Mutating a minibinder against an Afifella ubiquinol-cytochrome C chaperone family protein

The target is a ubiquinol-cytochrome C chaperone family protein from Afifella, possibly just one domain of it. Its site is mostly helical, with a loop at one edge. The binder has 79 residues and meets the site with two helices. All structures and binding changes here come from computation, and none has been measured.

Target sequence: MRRFFARFARHQATPAEALYASVVAASRQKALYDTYGVPDTLEGRFEMLAMHLFACVHSLTLGHQKDPELARDVAEVFVQEMDTTLREMGISDKRVPRRMKALFSAYGGRLGAYGASLTGEGEPLEEVLGRNIYDEGADPDLPVRLAAYLRFVLAELQEAPVAAFREGRPPFPPAHDLPAAAPPPSPAASEIAR

Starting binder: GYTERQKRQIRTFSMAIRMLEGLYAEAREELREVQEEFRAAGGRSEELRKQVRRLKIKARGFFIEIQQNKEYREMVKNE

In silico complex, binder last:
Amino acid sequence: MRRFFARFARHQATPAEALYASVVAASRQKALYDTYGVPDTLEGRFEMLAMHLFACVHSLTLGHQKDPELARDVAEVFVQEMDTTLREMGISDKRVPRRMKALFSAYGGRLGAYGASLTGEGEPLEEVLGRNIYDEGADPDLPVRLAAYLRFVLAELQEAPVAAFREGRPPFPPAHDLPAAAPPPSPAASEIAR
Amino acid sequence: GYTERQKRQIRTFSMAIRMLEGLYAEAREELREVQEEFRAAGGRSEELRKQVRRLKIKARGFFIEIQQNKEYREMVKNE
């Protein structure tokens, strides 16, 4: 539930708010936490939120159909919602700035790593995901599977009309529909993203 | 003047920029320290080499986000 004044506006979400809600919903898919083995902790849930937000913003800024104003607006919603989420968890006003900085540290470090991996300037995506999401003793196939999922998400969003994003219905694929150890998307799909 | 929406967005992106600039500076300082340790170890420590690489990627990530948030803020100011 939003603030008292938001009660009057809760039936009229902006396109950015509707889009952000879809990103949140995609990050809550149960398969991420069982089939893909993402730890079902506050940290793991934030990793999945950051990952799906990255995919959304990446598509709006570098995809086939772009909307940089919508990317800007959803980025603002994310920042405002982090503050709201911390306060709803009971974090006091004087502790919120430090917790916000911790979220920026985790989120920004992930965005940089994801971006560098996709351009070939950084680590393979599997290594980024493995180090940042999974415990050292975890099944080594889990980061490979999660990387395949992220590549599939990016490929699906690349093909989506921008109108789907504006309506708050980007085509995030269901995580449970992917075959185990799915191969990377073909080079032809990746070339359209360039 | 700016509208109330523009003022809110400028404040939001300015706050994000300040936090990211602090994180960037911290990552750059840590990078300098680990680079000194790597050199002092004769440039042969694989653990330190990996730390240097990770810190470079981390710092670059913060730098990219700073630039993106600055771009968002400029978009708002130029409406």

Every mutation is made in the binder, on the running best, which at first is the starting design.

1. Against the running best, methionine 19 to tyrosine is predicted to leave a far poorer binder. Met19, in the first helix, rests against the target's Met100, Lys101 and Phe104. The mutant cannot be placed reliably, perhaps because a rigid ring does not fit where the flexible methionine does.

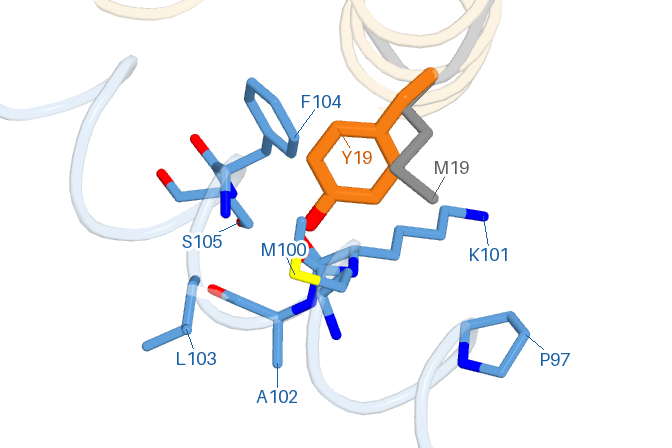
Methionine 19 to tyrosine, overlaid on the earlier pose near target Met100, Lys101 and Phe104, with the old side chain gray, the new one orange and target residues blue. These views use one predicted model apiece and draw its polar contacts as dashes; a bond that most other predictions lack is treated as absent in the text.

2. The predicted effect of arginine 53 to isoleucine on binding is strongly detrimental. Arg53, in the second helix, only grazes the target's Glu123, yet the mutant has no dependable binding pose. So light a contact does not explain so large a loss.

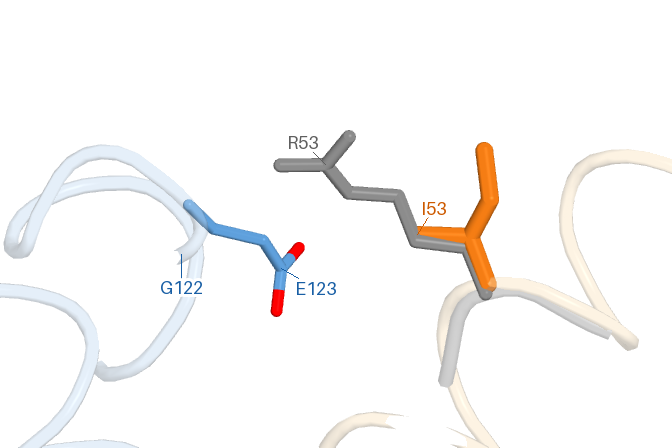
Arginine 53 to isoleucine, overlaid on the earlier pose near target Gly122 and Glu123.

3. With glutamine 9 to arginine, predicted binding goes down sharply. Gln9, in the first helix, hydrogen-bonds to the target's Asp73 and Glu76. Arginine forms salt bridges with both but brings its positive charge near target Arg72, while the binder's Arg8 and Thr12 lose their contacts with Glu76. The new bridges apparently cost more than they return.

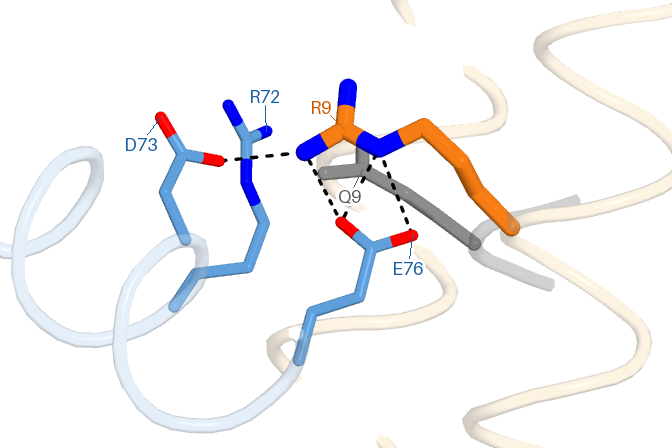
Glutamine 9 to arginine, with target Arg72, Asp73 and Glu76.

4. Valine 76 to proline is predicted to leave a poorer binder. Val76, late in the second helix, leans on the target's Arg72. The proline mutant makes a backbone hydrogen bond to that arginine, and binder Phe13 gains contact with target Ala75, but binder Glu79 loses its salt bridge to Arg72. Proline may distort the helix end that positions Glu79.

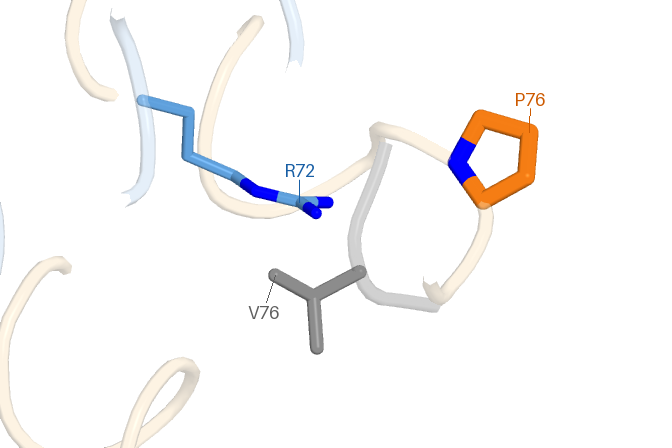
Valine 76 to proline beside target Arg72, with the old binder overlaid on the new pose.

5. The computed effect of phenylalanine 62 to asparagine on binding is severely detrimental. Phe62, in the second helix, lies over the target's Ser105 and Gly108, and the mutant's placement is uncertain. Such small residues leave a helix surface open, and a ring probably covers it much better than a short polar amide.

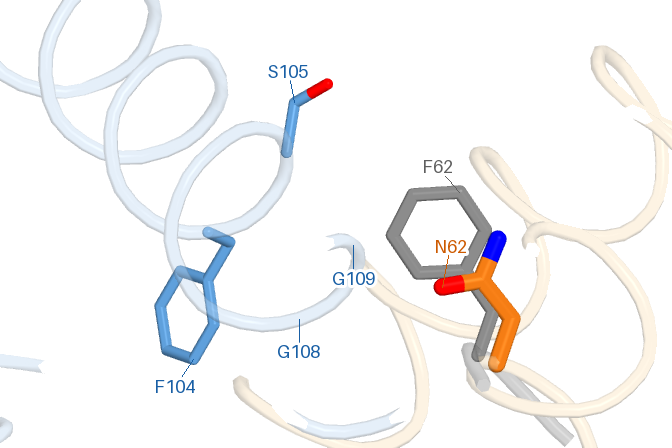
Phenylalanine 62 to asparagine, overlaid on the earlier pose near target Ser105 and Gly108.

6. With isoleucine 57 to histidine, predicted binding falls steeply. Ile57, in the second helix, sits against the target's Ala113, and no convincing pose emerges for the mutant. A polar ring is plausibly a bad match for this small nonpolar patch.

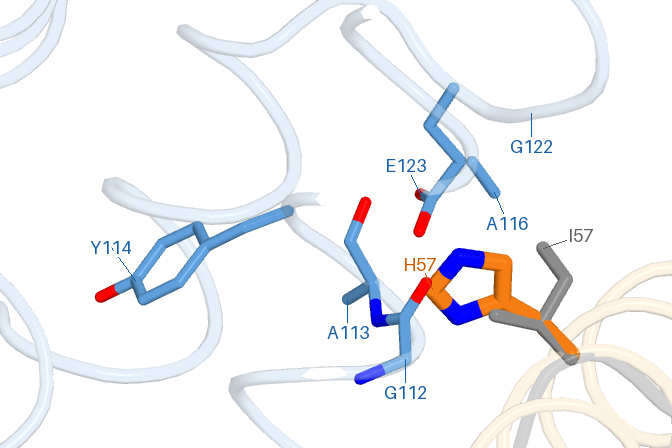
Isoleucine 57 to histidine, overlaid on the earlier pose near target Gly112, Ala113 and Ala116.

7. Against the running best, methionine 19 to isoleucine is predicted to leave a better binder. Isoleucine touches the same target residues as methionine: Met100, Lys101 and Phe104. The contacts alone do not explain the gain, though a compact, less flexible side chain may settle there more easily. This mutant becomes the running best.

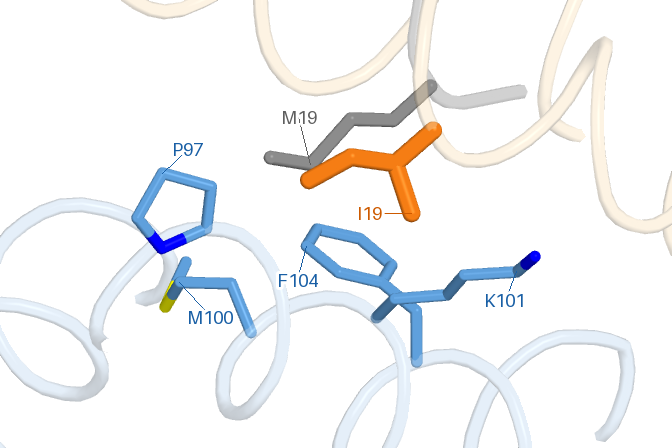
Methionine 19 to isoleucine, with target Met100, Lys101 and Phe104.

8. The predicted effect of glutamate 65 to leucine on binding is strongly favorable. Glu65, in the second helix, touches the target's Leu111 and hydrogen-bonds to the backbone of Gly109 and Leu111. Leucine instead nestles against Tyr107, Gly108 and Leu111. Binder Ile57 also gains contact with target Gly112 and Ala116, and binder Ile64 with Leu111. Replacing a charge on this largely nonpolar surface seems to let the helix seat more fully. The running best now carries both Ile19 and Leu65.

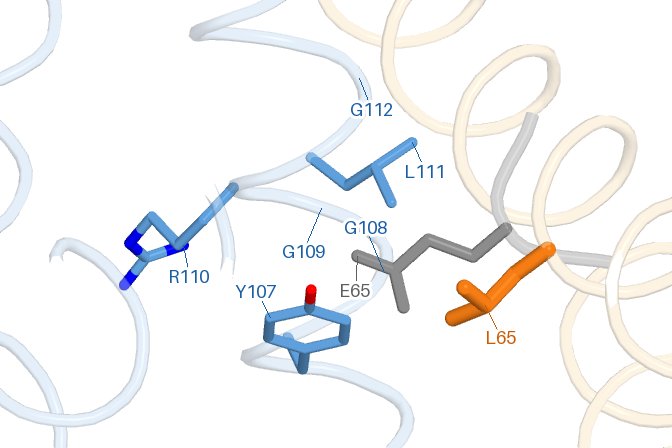
Glutamate 65 to leucine, with target Tyr107, Gly108, Gly109 and Leu111.

9. With leucine 23 to phenylalanine, modelled binding drops a long way. Both side chains reach from the first helix to the target's Lys101, Phe104 and Ser105, but the mutant loses a hydrogen bond between binder Thr12 and target Gln80. The larger ring may nudge the helix out of place without finding new partners.

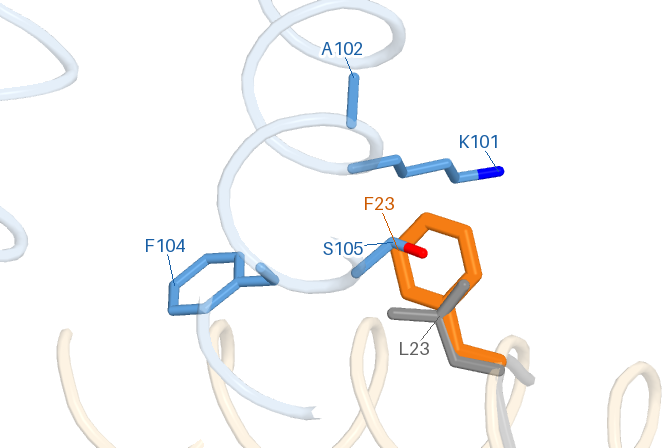
Leucine 23 to phenylalanine, with target Lys101, Phe104 and Ser105.

10. Glutamine 51 to lysine is predicted to leave the binder essentially unchanged. Neither side chain makes lasting contact with the target from this spot in the second helix, so the added charge presumably has little to act on. The running best keeps Gln51.

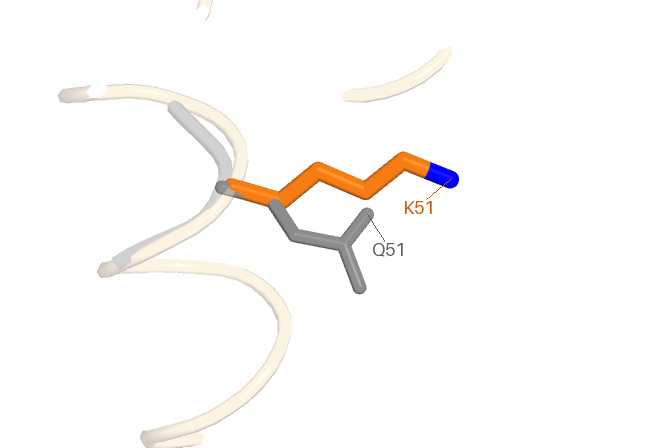
Glutamine 51 to lysine, with no target residue close enough to draw.

11. The computed effect of glycine 61 to tyrosine on binding is heavily detrimental. Gly61, in the second helix, just brushes the target's Gly108, Leu111 and Gly112. Tyrosine presses on Leu111 and Gly112, but binder Ile64 loses target Leu111 and binder Leu65 loses target Tyr107. The ring probably props the helices apart.

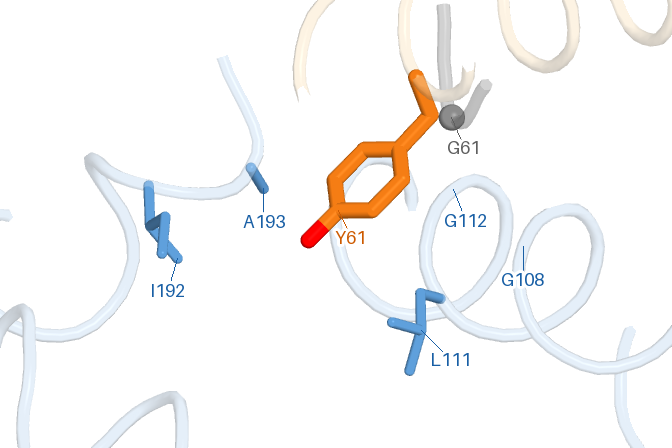
Glycine 61 to tyrosine, with target Gly108, Leu111 and Gly112.

12. With arginine 53 to serine, predicted binding stays about level. In the running best, Arg53 lies against the target's Gly122 and hydrogen-bonds to the backbone of Glu121 and Gly122. Serine keeps none of this, so these loop contacts appear dispensable. The earlier loss with isoleucine may therefore reflect what isoleucine introduces more than the absence of arginine. Arg53 stays.

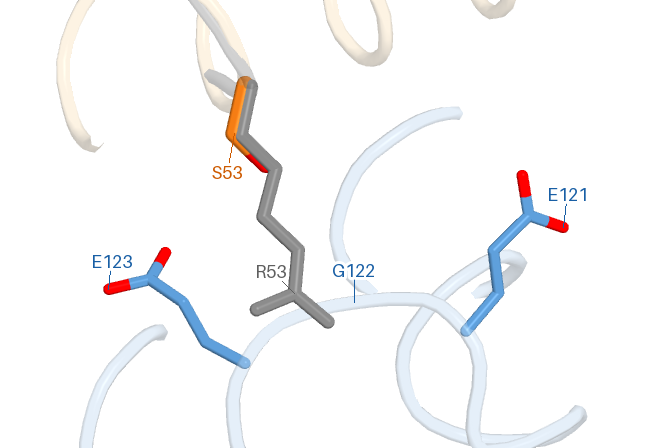
Arginine 53 to serine, with target Glu121, Gly122 and Glu123.

13. Against the running best, lysine 58 to asparagine is predicted to leave a comparable binder. Lys58, in the second helix, skims the target's Ser105 and Gly109, and asparagine skims only Gly109. Binder Arg54 gains contact with target Glu123, to no evident benefit. The position seems peripheral, and Lys58 is retained.

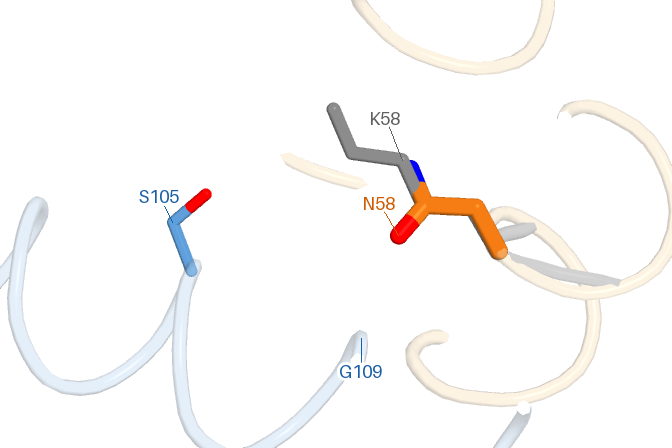
Lysine 58 to asparagine, with target Ser105 and Gly109.

14. The predicted effect of isoleucine 19 to leucine on binding is about neutral. In the running best, Ile19 contacts the target's Lys101 and Phe104, and leucine adds Met100. This patch appears to accept either branched aliphatic side chain, in contrast to tyrosine. Ile19 is carried forward.

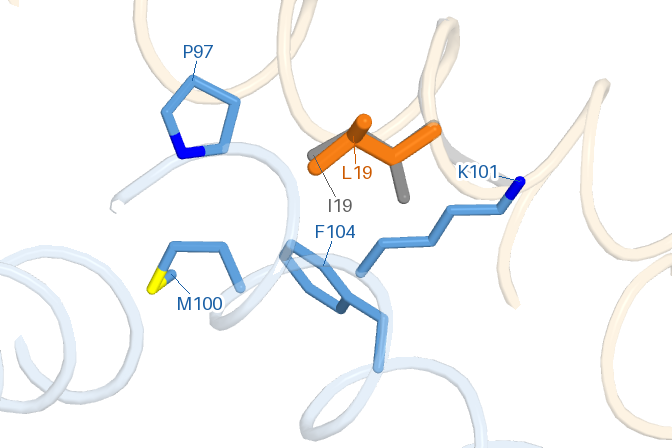
Isoleucine 19 to leucine, with target Met100, Lys101 and Phe104.

15. With glycine 61 to serine, predicted binding goes down. Where glycine barely meets the target, serine hydrogen-bonds to the backbone of Gly108 and Gly112. Yet binder Ile64 and Leu65 lose target Leu111 and Tyr107 respectively, just as with tyrosine. Even a small side chain seems to obstruct the close approach that glycine allows.

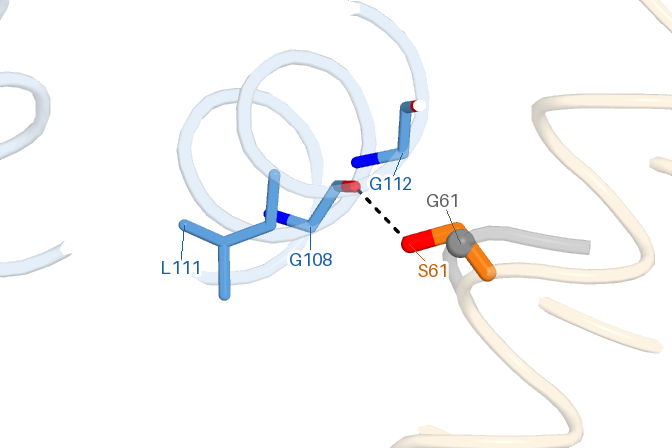
Glycine 61 to serine, with target Gly108, Leu111 and Gly112.

16. Arginine 8 to leucine is predicted to leave a weaker binder. Arg8, in the first helix, forms a salt bridge with the target's Glu76, whereas leucine hardly reaches Glu76 or Gln80. Binder Arg5 leaves the vicinity of target Arg72 and pairs with Glu76, but this apparently does not make up for the original bridge.

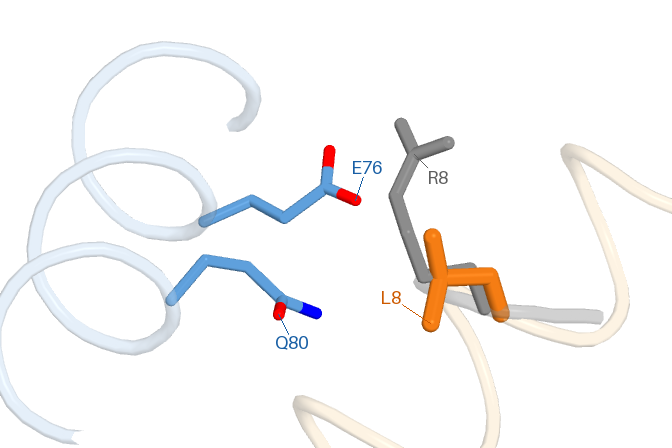
Arginine 8 to leucine, with target Glu76 and Gln80.

17. The computed effect of phenylalanine 13 to leucine on binding is detrimental. Phe13, in the first helix, spans the target's Arg72 and Glu76, while leucine reaches only Glu76. The binder shifts: its Tyr72 gains contact with target Asp73 and Glu76, but its Arg8 loses the bridge to Glu76 and its Gln9 the hydrogen bond to Asp73. The ring likely holds these polar pairs in register.

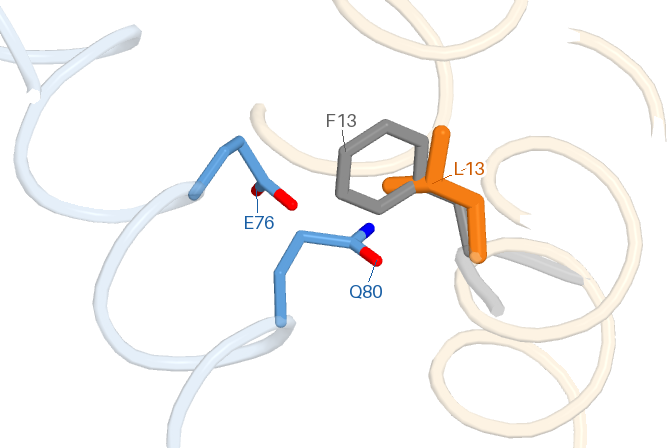
Phenylalanine 13 to leucine near target Glu76 and Gln80, with the old binder overlaid on the new pose.

The best design overall is mutant 8, which combines methionine 19 to isoleucine with glutamate 65 to leucine. It is predicted to bind far better than the starting design, and its interface is modelled with confidence.

Final binder: GYTERQKRQIRTFSMAIRILEGLYAEAREELREVQEEFRAAGGRSEELRKQVRRLKIKARGFFILIQQNKEYREMVKNE

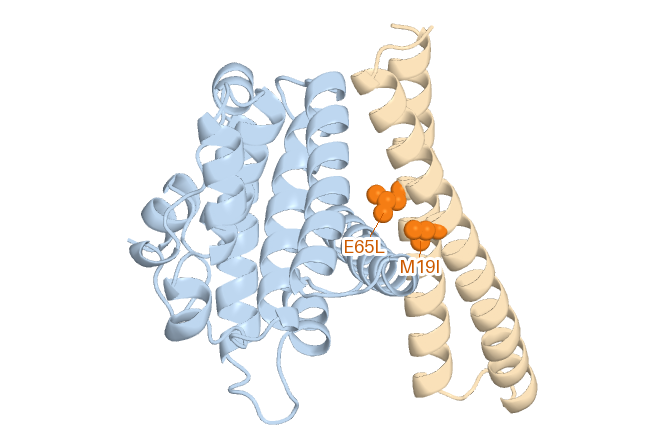
The final complex, with the target pale blue, the binder pale orange and the side chains that differ from the start as orange spheres.

The predictions favor close nonpolar packing along the target's helix from Met100 to Ala116. On the binder, that means isoleucine or leucine at 19 and leucine at 23 around target Lys101 and Phe104, with aromatic rings avoided at both. It also means phenylalanine at 62 over Ser105 and Gly108, isoleucine at 57 by Gly112 and Ala116, and leucine at 65 against Tyr107 and Leu111. The polar residues tried at these three positions all fare much worse. Binder position 61 is best left as glycine, even when a side chain offers new hydrogen bonds.

At the target's charged patch of Arg72, Asp73 and Glu76, the predictions favor binder Arg8 for its salt bridge, a neutral Gln9 for hydrogen bonds and Phe13 for its broad ring. They disfavor arginine at 9 and proline at 76, each of which costs an existing salt bridge. Binder positions 51, 53 and 58 tolerate the polar replacements tried, though isoleucine at 53 is predicted to be costly.